Designing an antibody against a Bacillus YcxB family protein

The target, a YcxB family protein from the Bacillus subtilis group: MQIVYRKNERLKRKRTYTINPQGIQIKFKNSDTLFQWYKVTAVTEYKRLILMKTSSSQMILIPKRFFTFENELHSFRELVTTYGQAKKLKLQS

The starting antibody Fv, with its heavy and light variable domains: VH: QVQLQESGGGLVQPRGSLKLSCAASGFTFSDDIMNWVRQAPGKGLEWVARILTKNNDYATYYADSVRDRFTISRDDSQSMLYLQMNNLKTEDTGIYYCVRLDPKTFLEYWGQGTTLTVSS VL: DIQLTQSPSSLAVSAGEKVTMNCKSSQNLSLFRFSINALAWYRQKPGQSPKLLIYWGSTRASGVPDRFTGSGSGTDFTLTISSVQAEDLAVYYCKQMRLVPTFGGGTKLEIK

Numbering runs sequentially along each chain. Antibody residues are labelled heavy or light, and unlabelled residues belong to the target.

The site centres on a helix bearing Glu72, Ser75, Phe76, Glu78, Leu79, Thr82 and Tyr83, with Ile19 to Gln22 alongside. The light chain covers most of the helix, while the heavy chain reaches Tyr83, Pro21, Tyr38 and the loop at Gln85. All structures and outcomes here are computed predictions, untested in the laboratory. Each candidate is built on and compared with the working design, the best one so far.

1. Light L31V/S35A alters CDR-L1, where light Leu31 lies against Ser75 and Leu79, its backbone hydrogen-bonded to Ser75, and light Ser35 grazes Ile19. The pair is expected to hurt and is dropped. The valine touches Ser75 and Phe76 without the hydrogen bond, the alanine meets Met1, and light Phe32 leaves Glu72 and Ser75. The loop may sit less well on the helix, through either mutation.

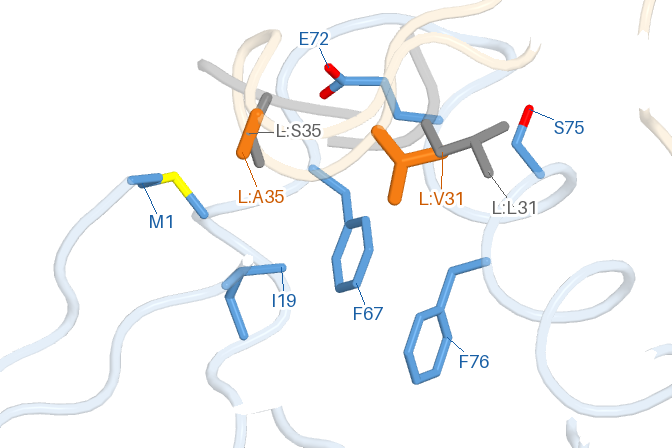
Light L31V/S35A near target Met1, Ile19, Ser75 and Phe76, with the old binder laid onto the new pose, old side chains gray, new ones orange and target residues blue. In every panel, a dashed line is a polar contact in that particular model; the text goes by what most predictions agree on, which may be fewer bonds.

2. Heavy N55R with light R98Y replaces an asparagine resting on Gln85 and an arginine salt-bridged to Glu78. This is predicted to be severely damaging. The antibody cannot be placed reliably on the target, so no contacts reveal which mutation is responsible.

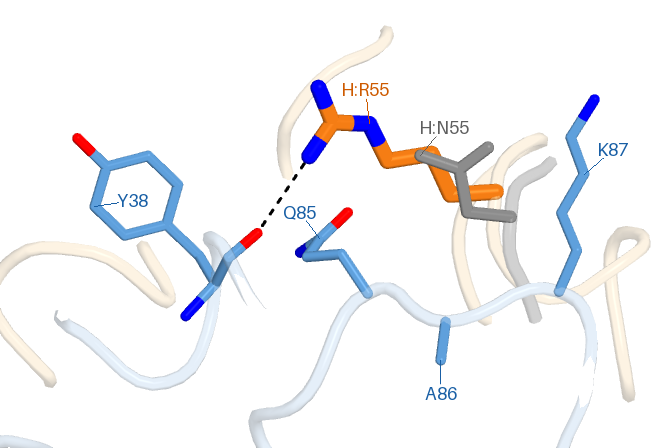
Heavy N55R with target Tyr38, Gln85, Ala86 and Lys87.

3. Heavy R50S/L52S/F106I shrinks two CDR-H2 residues that skim Thr82 and Thr81, respectively, and replaces a CDR-H3 ring lying against Pro21, Gln22 and Tyr83. The combination is expected to hurt badly, and it yields no dependable complex. Removing so much bulk at once may leave the loops poorly supported.

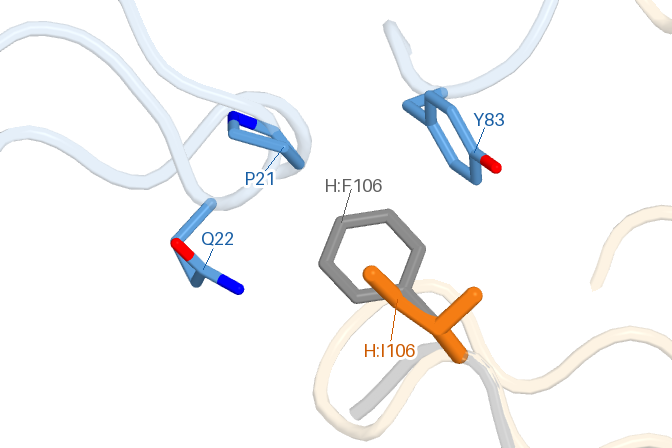
Heavy F106I beside target Pro21, Gln22 and Tyr83.

4. Heavy T53I/D57N comes with light L31G. Heavy Thr53 brushes Gln85, heavy Asp57 has no stable partner, and light Leu31 touches Ser75 and Leu79. The predicted damage is large, and the binding mode is unresolved. Glycine removes a packing side chain and may loosen CDR-L1, though the heavy mutations could also contribute.

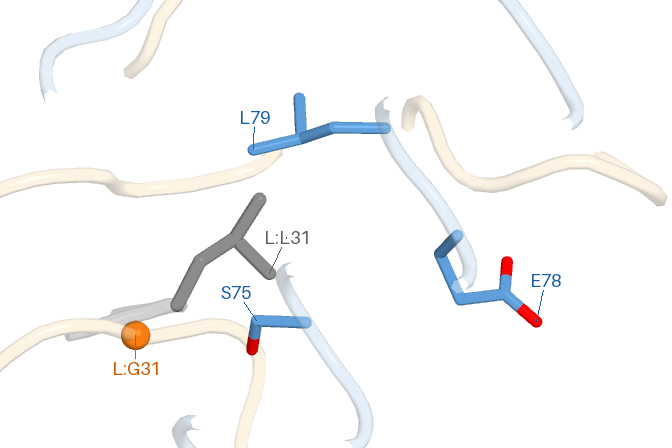
Light L31G near target Ser75, Glu78 and Leu79.

5. Heavy F106L, alone, swaps the ring on Pro21, Gln22 and Tyr83 for a smaller aliphatic group. It is expected to hurt. Leucine keeps Pro21 and Tyr83 but misses Gln22, and heavy Pro103 comes off Tyr83. Hydrophobic character alone seems insufficient here.

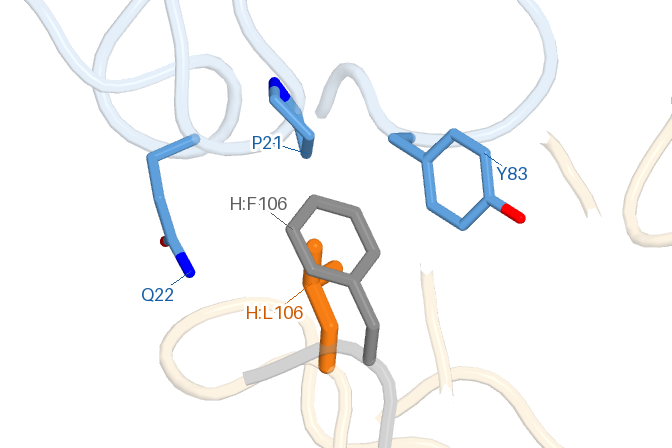
Heavy F106L with target Pro21, Gln22 and Tyr83.

6. Heavy P103F puts an aromatic ring in place of the CDR-H3 proline touching Tyr83. The mutation is predicted to be damaging. Although the ring reaches Thr82, Tyr83 and Gln85, heavy Asn55 loses Gln85, heavy Phe106 loses Gln22 and light Phe32 loses Leu79. The larger residue probably gains its contacts by disturbing the wider fit.

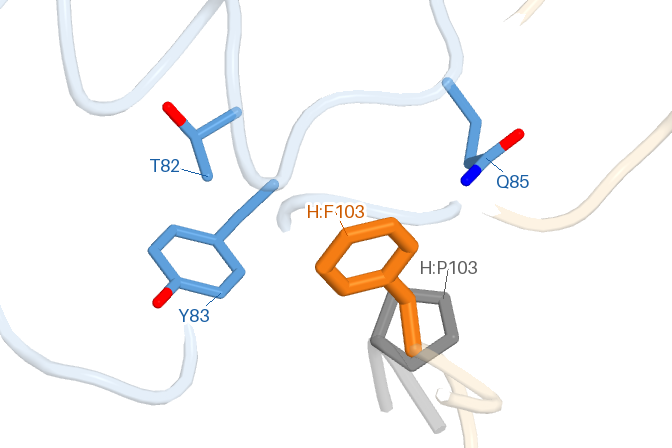
Heavy P103F among target Thr82, Tyr83 and Gln85.

7. Heavy N55Q lengthens the amide side chain next to Gln85 by one carbon. It is predicted to be tolerated without benefit, so the starting antibody remains the working design. Glutamine keeps Gln85 and adds a backbone-to-backbone hydrogen bond with Lys87, which apparently earns little.

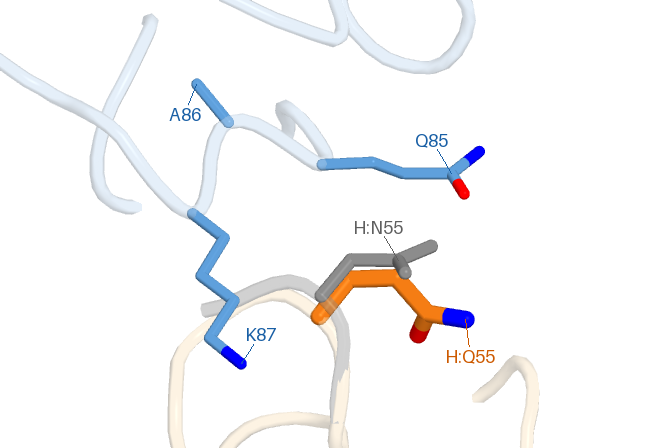
Heavy N55Q alongside target Gln85, Ala86 and Lys87.

8. Heavy F106Q with light A38F makes the position facing Pro21, Gln22 and Tyr83 polar and enlarges an alanine with no lasting target contact. The pair is expected to help and becomes the working design. Glutamine stays against Tyr83 and hydrogen-bonds to the Pro21 backbone, while the new phenylalanine reaches Leu79. Heavy Leu101 also meets Tyr83, and heavy Asn55 pairs its backbone with that of Lys88. Satisfying a polar backbone group and covering a hydrophobic side chain are both plausible gains, but their shares cannot be separated.

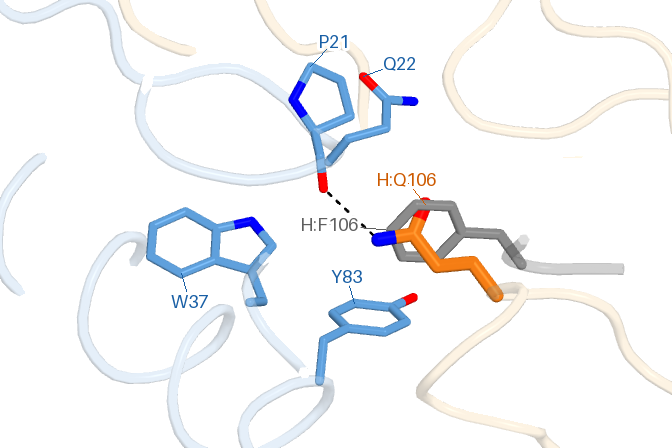
Heavy F106Q with target Pro21, Gln22, Trp37 and Tyr83.

9. Heavy N55F/D57A is combined with light W56D. Heavy Asn55 now follows the loop from Gln85 to Lys88, heavy Asp57 grazes Lys88, and light Trp56 covers Pro21, Leu79 and Tyr83. The candidate is predicted to be highly damaging, and no trustworthy pose emerges. Putting a small charged group against that hydrophobic patch is a likely cause, though it is not isolated.

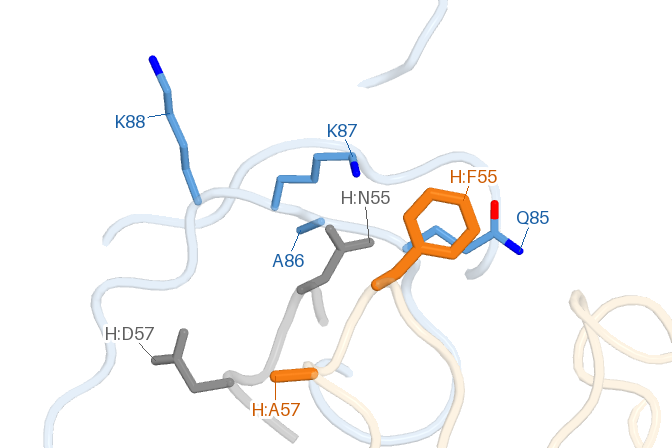
Heavy N55F/D57A by the target loop from Gln85 to Lys88.

10. Heavy P103F with light M97V changes two neighbours of Tyr83: the proline rests on it, and the methionine only just reaches it. Together they are expected to hurt greatly. The phenylalanine lies against Tyr38 and Gln85 instead, the valine finds no steady partner, and heavy CDR-H2 loses hydrogen bonds to Thr81 and Lys88. As in candidate 6, proline's compact, rigid shape may be what the loop needs.

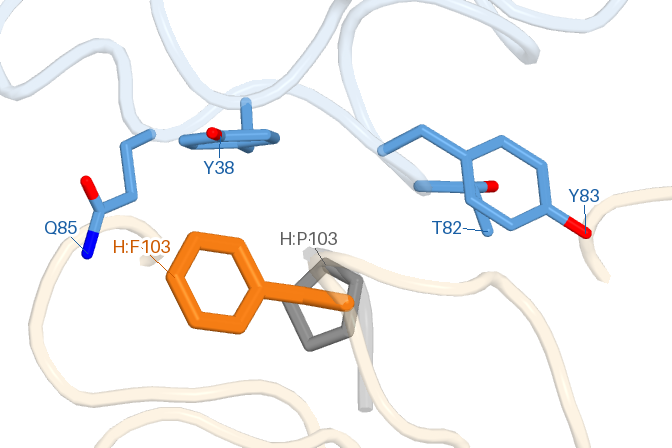
Heavy P103F near target Tyr38, Thr82, Tyr83 and Gln85.

11. Heavy K104G removes the side chain lying on Tyr38. The loss is predicted to be damaging. Glycine merely brushes Gln85, and heavy Asn55 gives up its hydrogen bonds to Gln85 and Lys88. New contacts, including a salt bridge from heavy Asp31 to Lys87, do not compensate. Lysine's long hydrocarbon stem probably suits the tyrosine ring, and glycine may also slacken the loop.

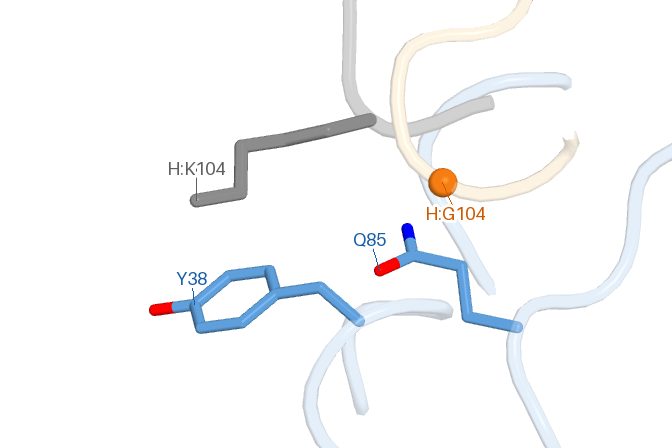
Heavy K104G with target Tyr38 and Gln85.

12. Heavy N55R joins light L31F/I36G. The asparagine contacts Gln85 through Lys88, the leucine Ser75, and the isoleucine Asn20 and Pro21. The set is predicted to be tolerated, with no net change, and is not kept. Arginine hydrogen-bonds to the backbones of Val80, Thr81 and Gly84, and phenylalanine spreads over Ile19 to Pro21, Ser75 and Leu79. Glycine hardly reaches Pro21, however, and light Leu99 loses its backbone bond to Glu78, so gains and losses may cancel.

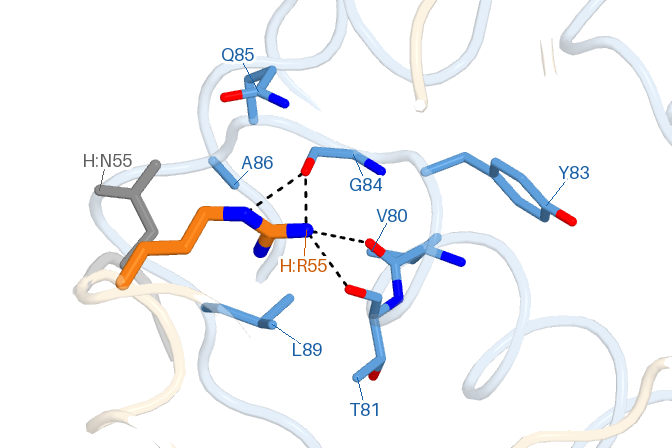
Heavy N55R near target Val80, Thr81, Gly84 and Gln85.

13. Light F32L trims a side chain touching Met1, Ile19, Phe67 and Glu72. It is expected neither to help nor to hurt, and the working design stands. Leucine gives up that packing but bonds to Glu72 through its backbone, while light Leu31 moves onto Phe67 and Phe76. The neighbour appears able to cover for the missing ring.

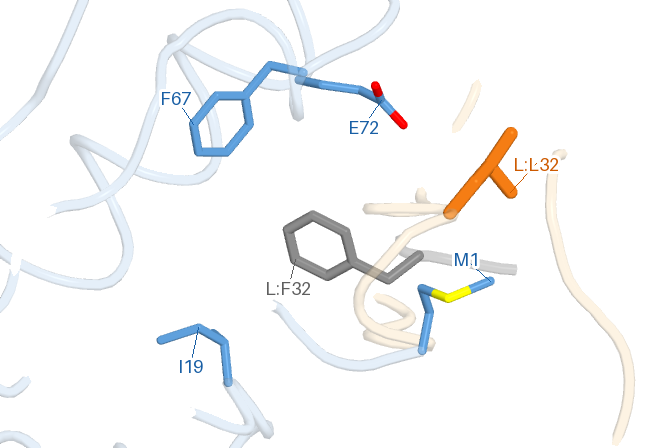
Light F32L among target Met1, Ile19, Phe67 and Glu72.

14. Heavy K104R with light R98Y replaces the lysine on Tyr38 and the arginine that bonds to Ser75 and pairs with Glu78. Severe damage is predicted, with no reliable complex to inspect. Both candidates containing light R98Y fare this way, which casts suspicion on a bulky ring there, although neither tests it alone.

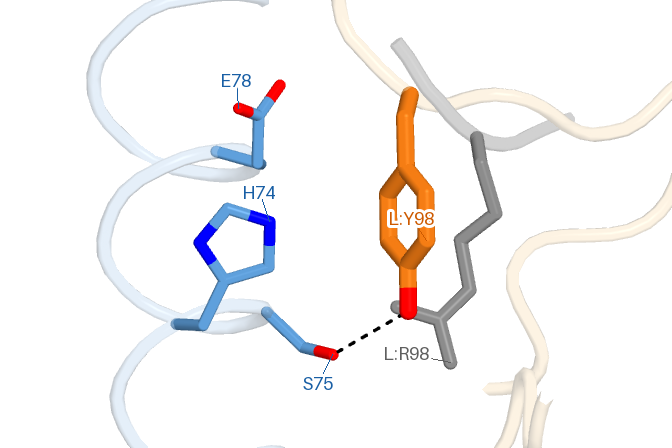
Light R98Y beside target His74, Ser75 and Glu78.

15. Heavy N56K gives a longer, positively charged side chain to a CDR-H2 position hydrogen-bonded to the Thr81 backbone. It is predicted to be advantageous and is carried forward. Lysine lies against Thr81 and bonds to the backbones of both Thr81 and Gly84, even as heavy Asn55 releases Ala86 through Lys88. The C-terminal end of a helix exposes carbonyl oxygens, which probably welcome the lysine's amino group.

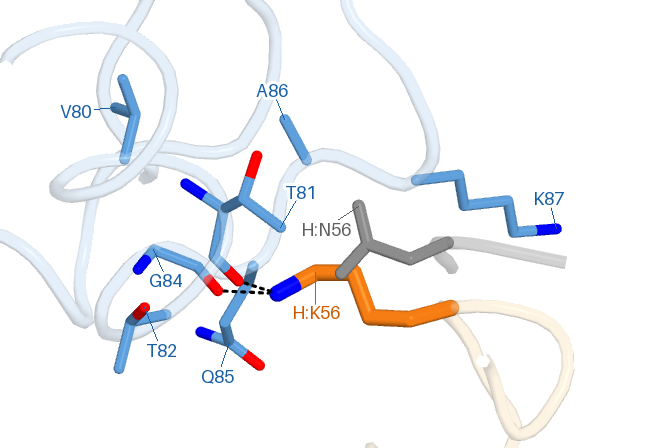
Heavy N56K with target Thr81, Thr82, Gly84 and neighbouring residues.

16. Heavy I33Y with light S35R enlarges an isoleucine resting on Thr82 and a serine bonded to the Met1 backbone. This candidate is expected to hurt. Tyrosine adds a bond to the Thr82 backbone, and arginine touches Met1 without the serine's bond. Heavy Leu101 and heavy Pro103 both leave Tyr83, a loss that may outweigh the new polar contacts.

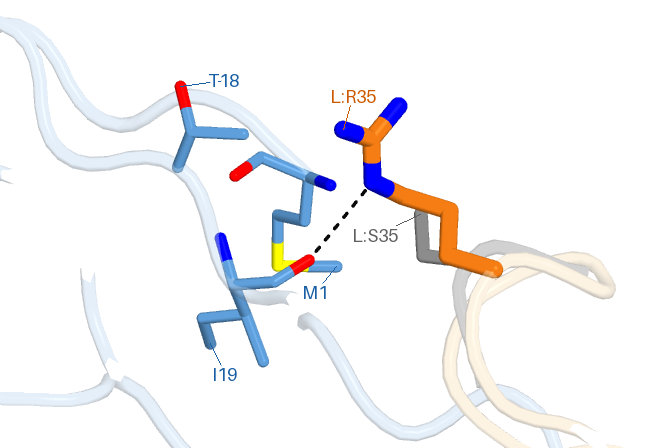
Light S35R near target Met1, Thr18 and Ile19.

17. Light L31I/L39V/R98L changes a leucine now on Phe67, Glu72 and Phe76, another with no stable target contact, and the arginine that touches Ser75 and salt-bridges Glu78. The trio is predicted to be advantageous and enters the working design. Isoleucine keeps the same partners, valine stays off the target, and the new leucine retains only Ser75. Light Asn28 bonds to the Glu70 backbone, light Phe32 shifts to Phe69, and heavy Gln106 gains Gln22. The salt bridge is evidently dispensable in this setting. A resettled CDR-L1 may explain the gain, but no single mutation can claim it.

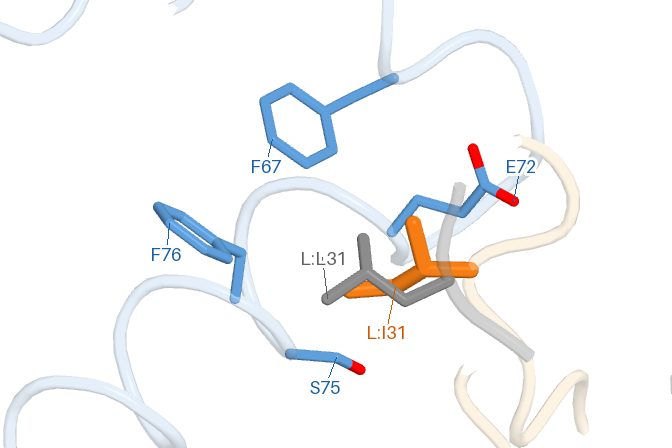
Light L31I among target Phe67, Glu72, Ser75 and Phe76.

18. Light Q27R/I36M/W56Q replaces a glutamine skimming Asn71, an isoleucine on Asn20, Pro21 and Leu79, and the tryptophan over Pro21, Leu79 and Tyr83. It is expected to hurt considerably and is discarded. Arginine finds no lasting partner, methionine turns to Ile19, and the new glutamine touches Pro21 and bonds to Gln22. None of them reaches Leu79 or Tyr83, so lost hydrophobic cover is the likely cost.

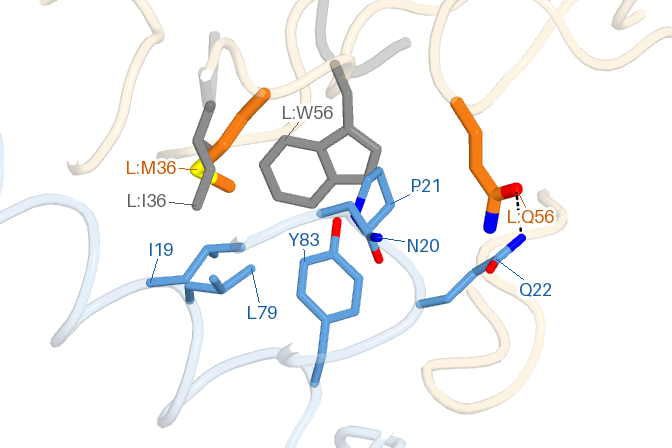
Light I36M/W56Q with target Ile19 to Gln22, Leu79 and Tyr83.

The best design overall is candidate 17, which carries heavy N56K/F106Q and light L31I/A38F/L39V/R98L. It is predicted to be far better than the start, and its interface is modelled with confidence.

Its sequence is: VH: QVQLQESGGGLVQPRGSLKLSCAASGFTFSDDIMNWVRQAPGKGLEWVARILTKNKDYATYYADSVRDRFTISRDDSQSMLYLQMNNLKTEDTGIYYCVRLDPKTQLEYWGQGTTLTVSS VL: DIQLTQSPSSLAVSAGEKVTMNCKSSQNLSIFRFSINFVAWYRQKPGQSPKLLIYWGSTRASGVPDRFTGSGSGTDFTLTISSVQAEDLAVYYCKQMLLVPTFGGGTKLEIK

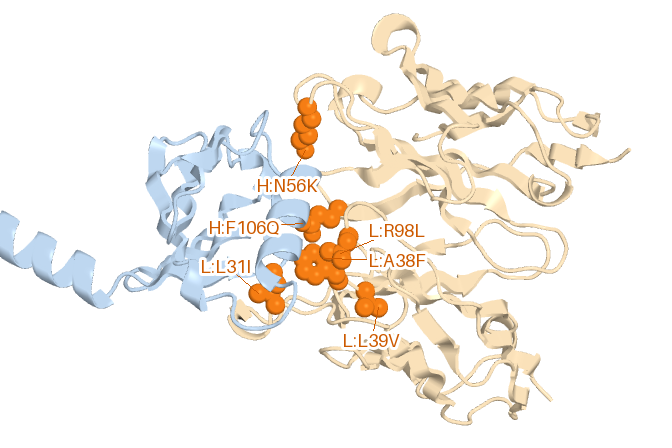
The whole final complex, with the target pale blue, the antibody pale orange and side chains that differ from the start as orange spheres.

Against this target, the predictions favor close cover of Pro21, Leu79 and Tyr83. Light Trp56 spans that patch, light Ile36 and light Phe38 add hydrophobic bulk at Leu79, and heavy Leu101 and heavy Pro103 fit against Tyr83. Around it, they favor side chains that can donate hydrogen bonds to the target's backbone: lysine at heavy 56 for the end of the helix, and glutamine at heavy 106, introduced together with light Phe38, for Pro21. They also favor keeping the long heavy Lys104 on Tyr38, with aliphatic residues along the helix at light 31 and light 98.

Heavy 55 and light 32 accept conservative changes, and a salt bridge to Glu78 appears optional. The predictions argue against phenylalanine at heavy 103, glycine at heavy 104 and leucine at heavy 106. Less certainly, because these appear only in combinations, they also argue against tyrosine at light 98, shorter side chains at light 31 and polar replacements for light Trp56.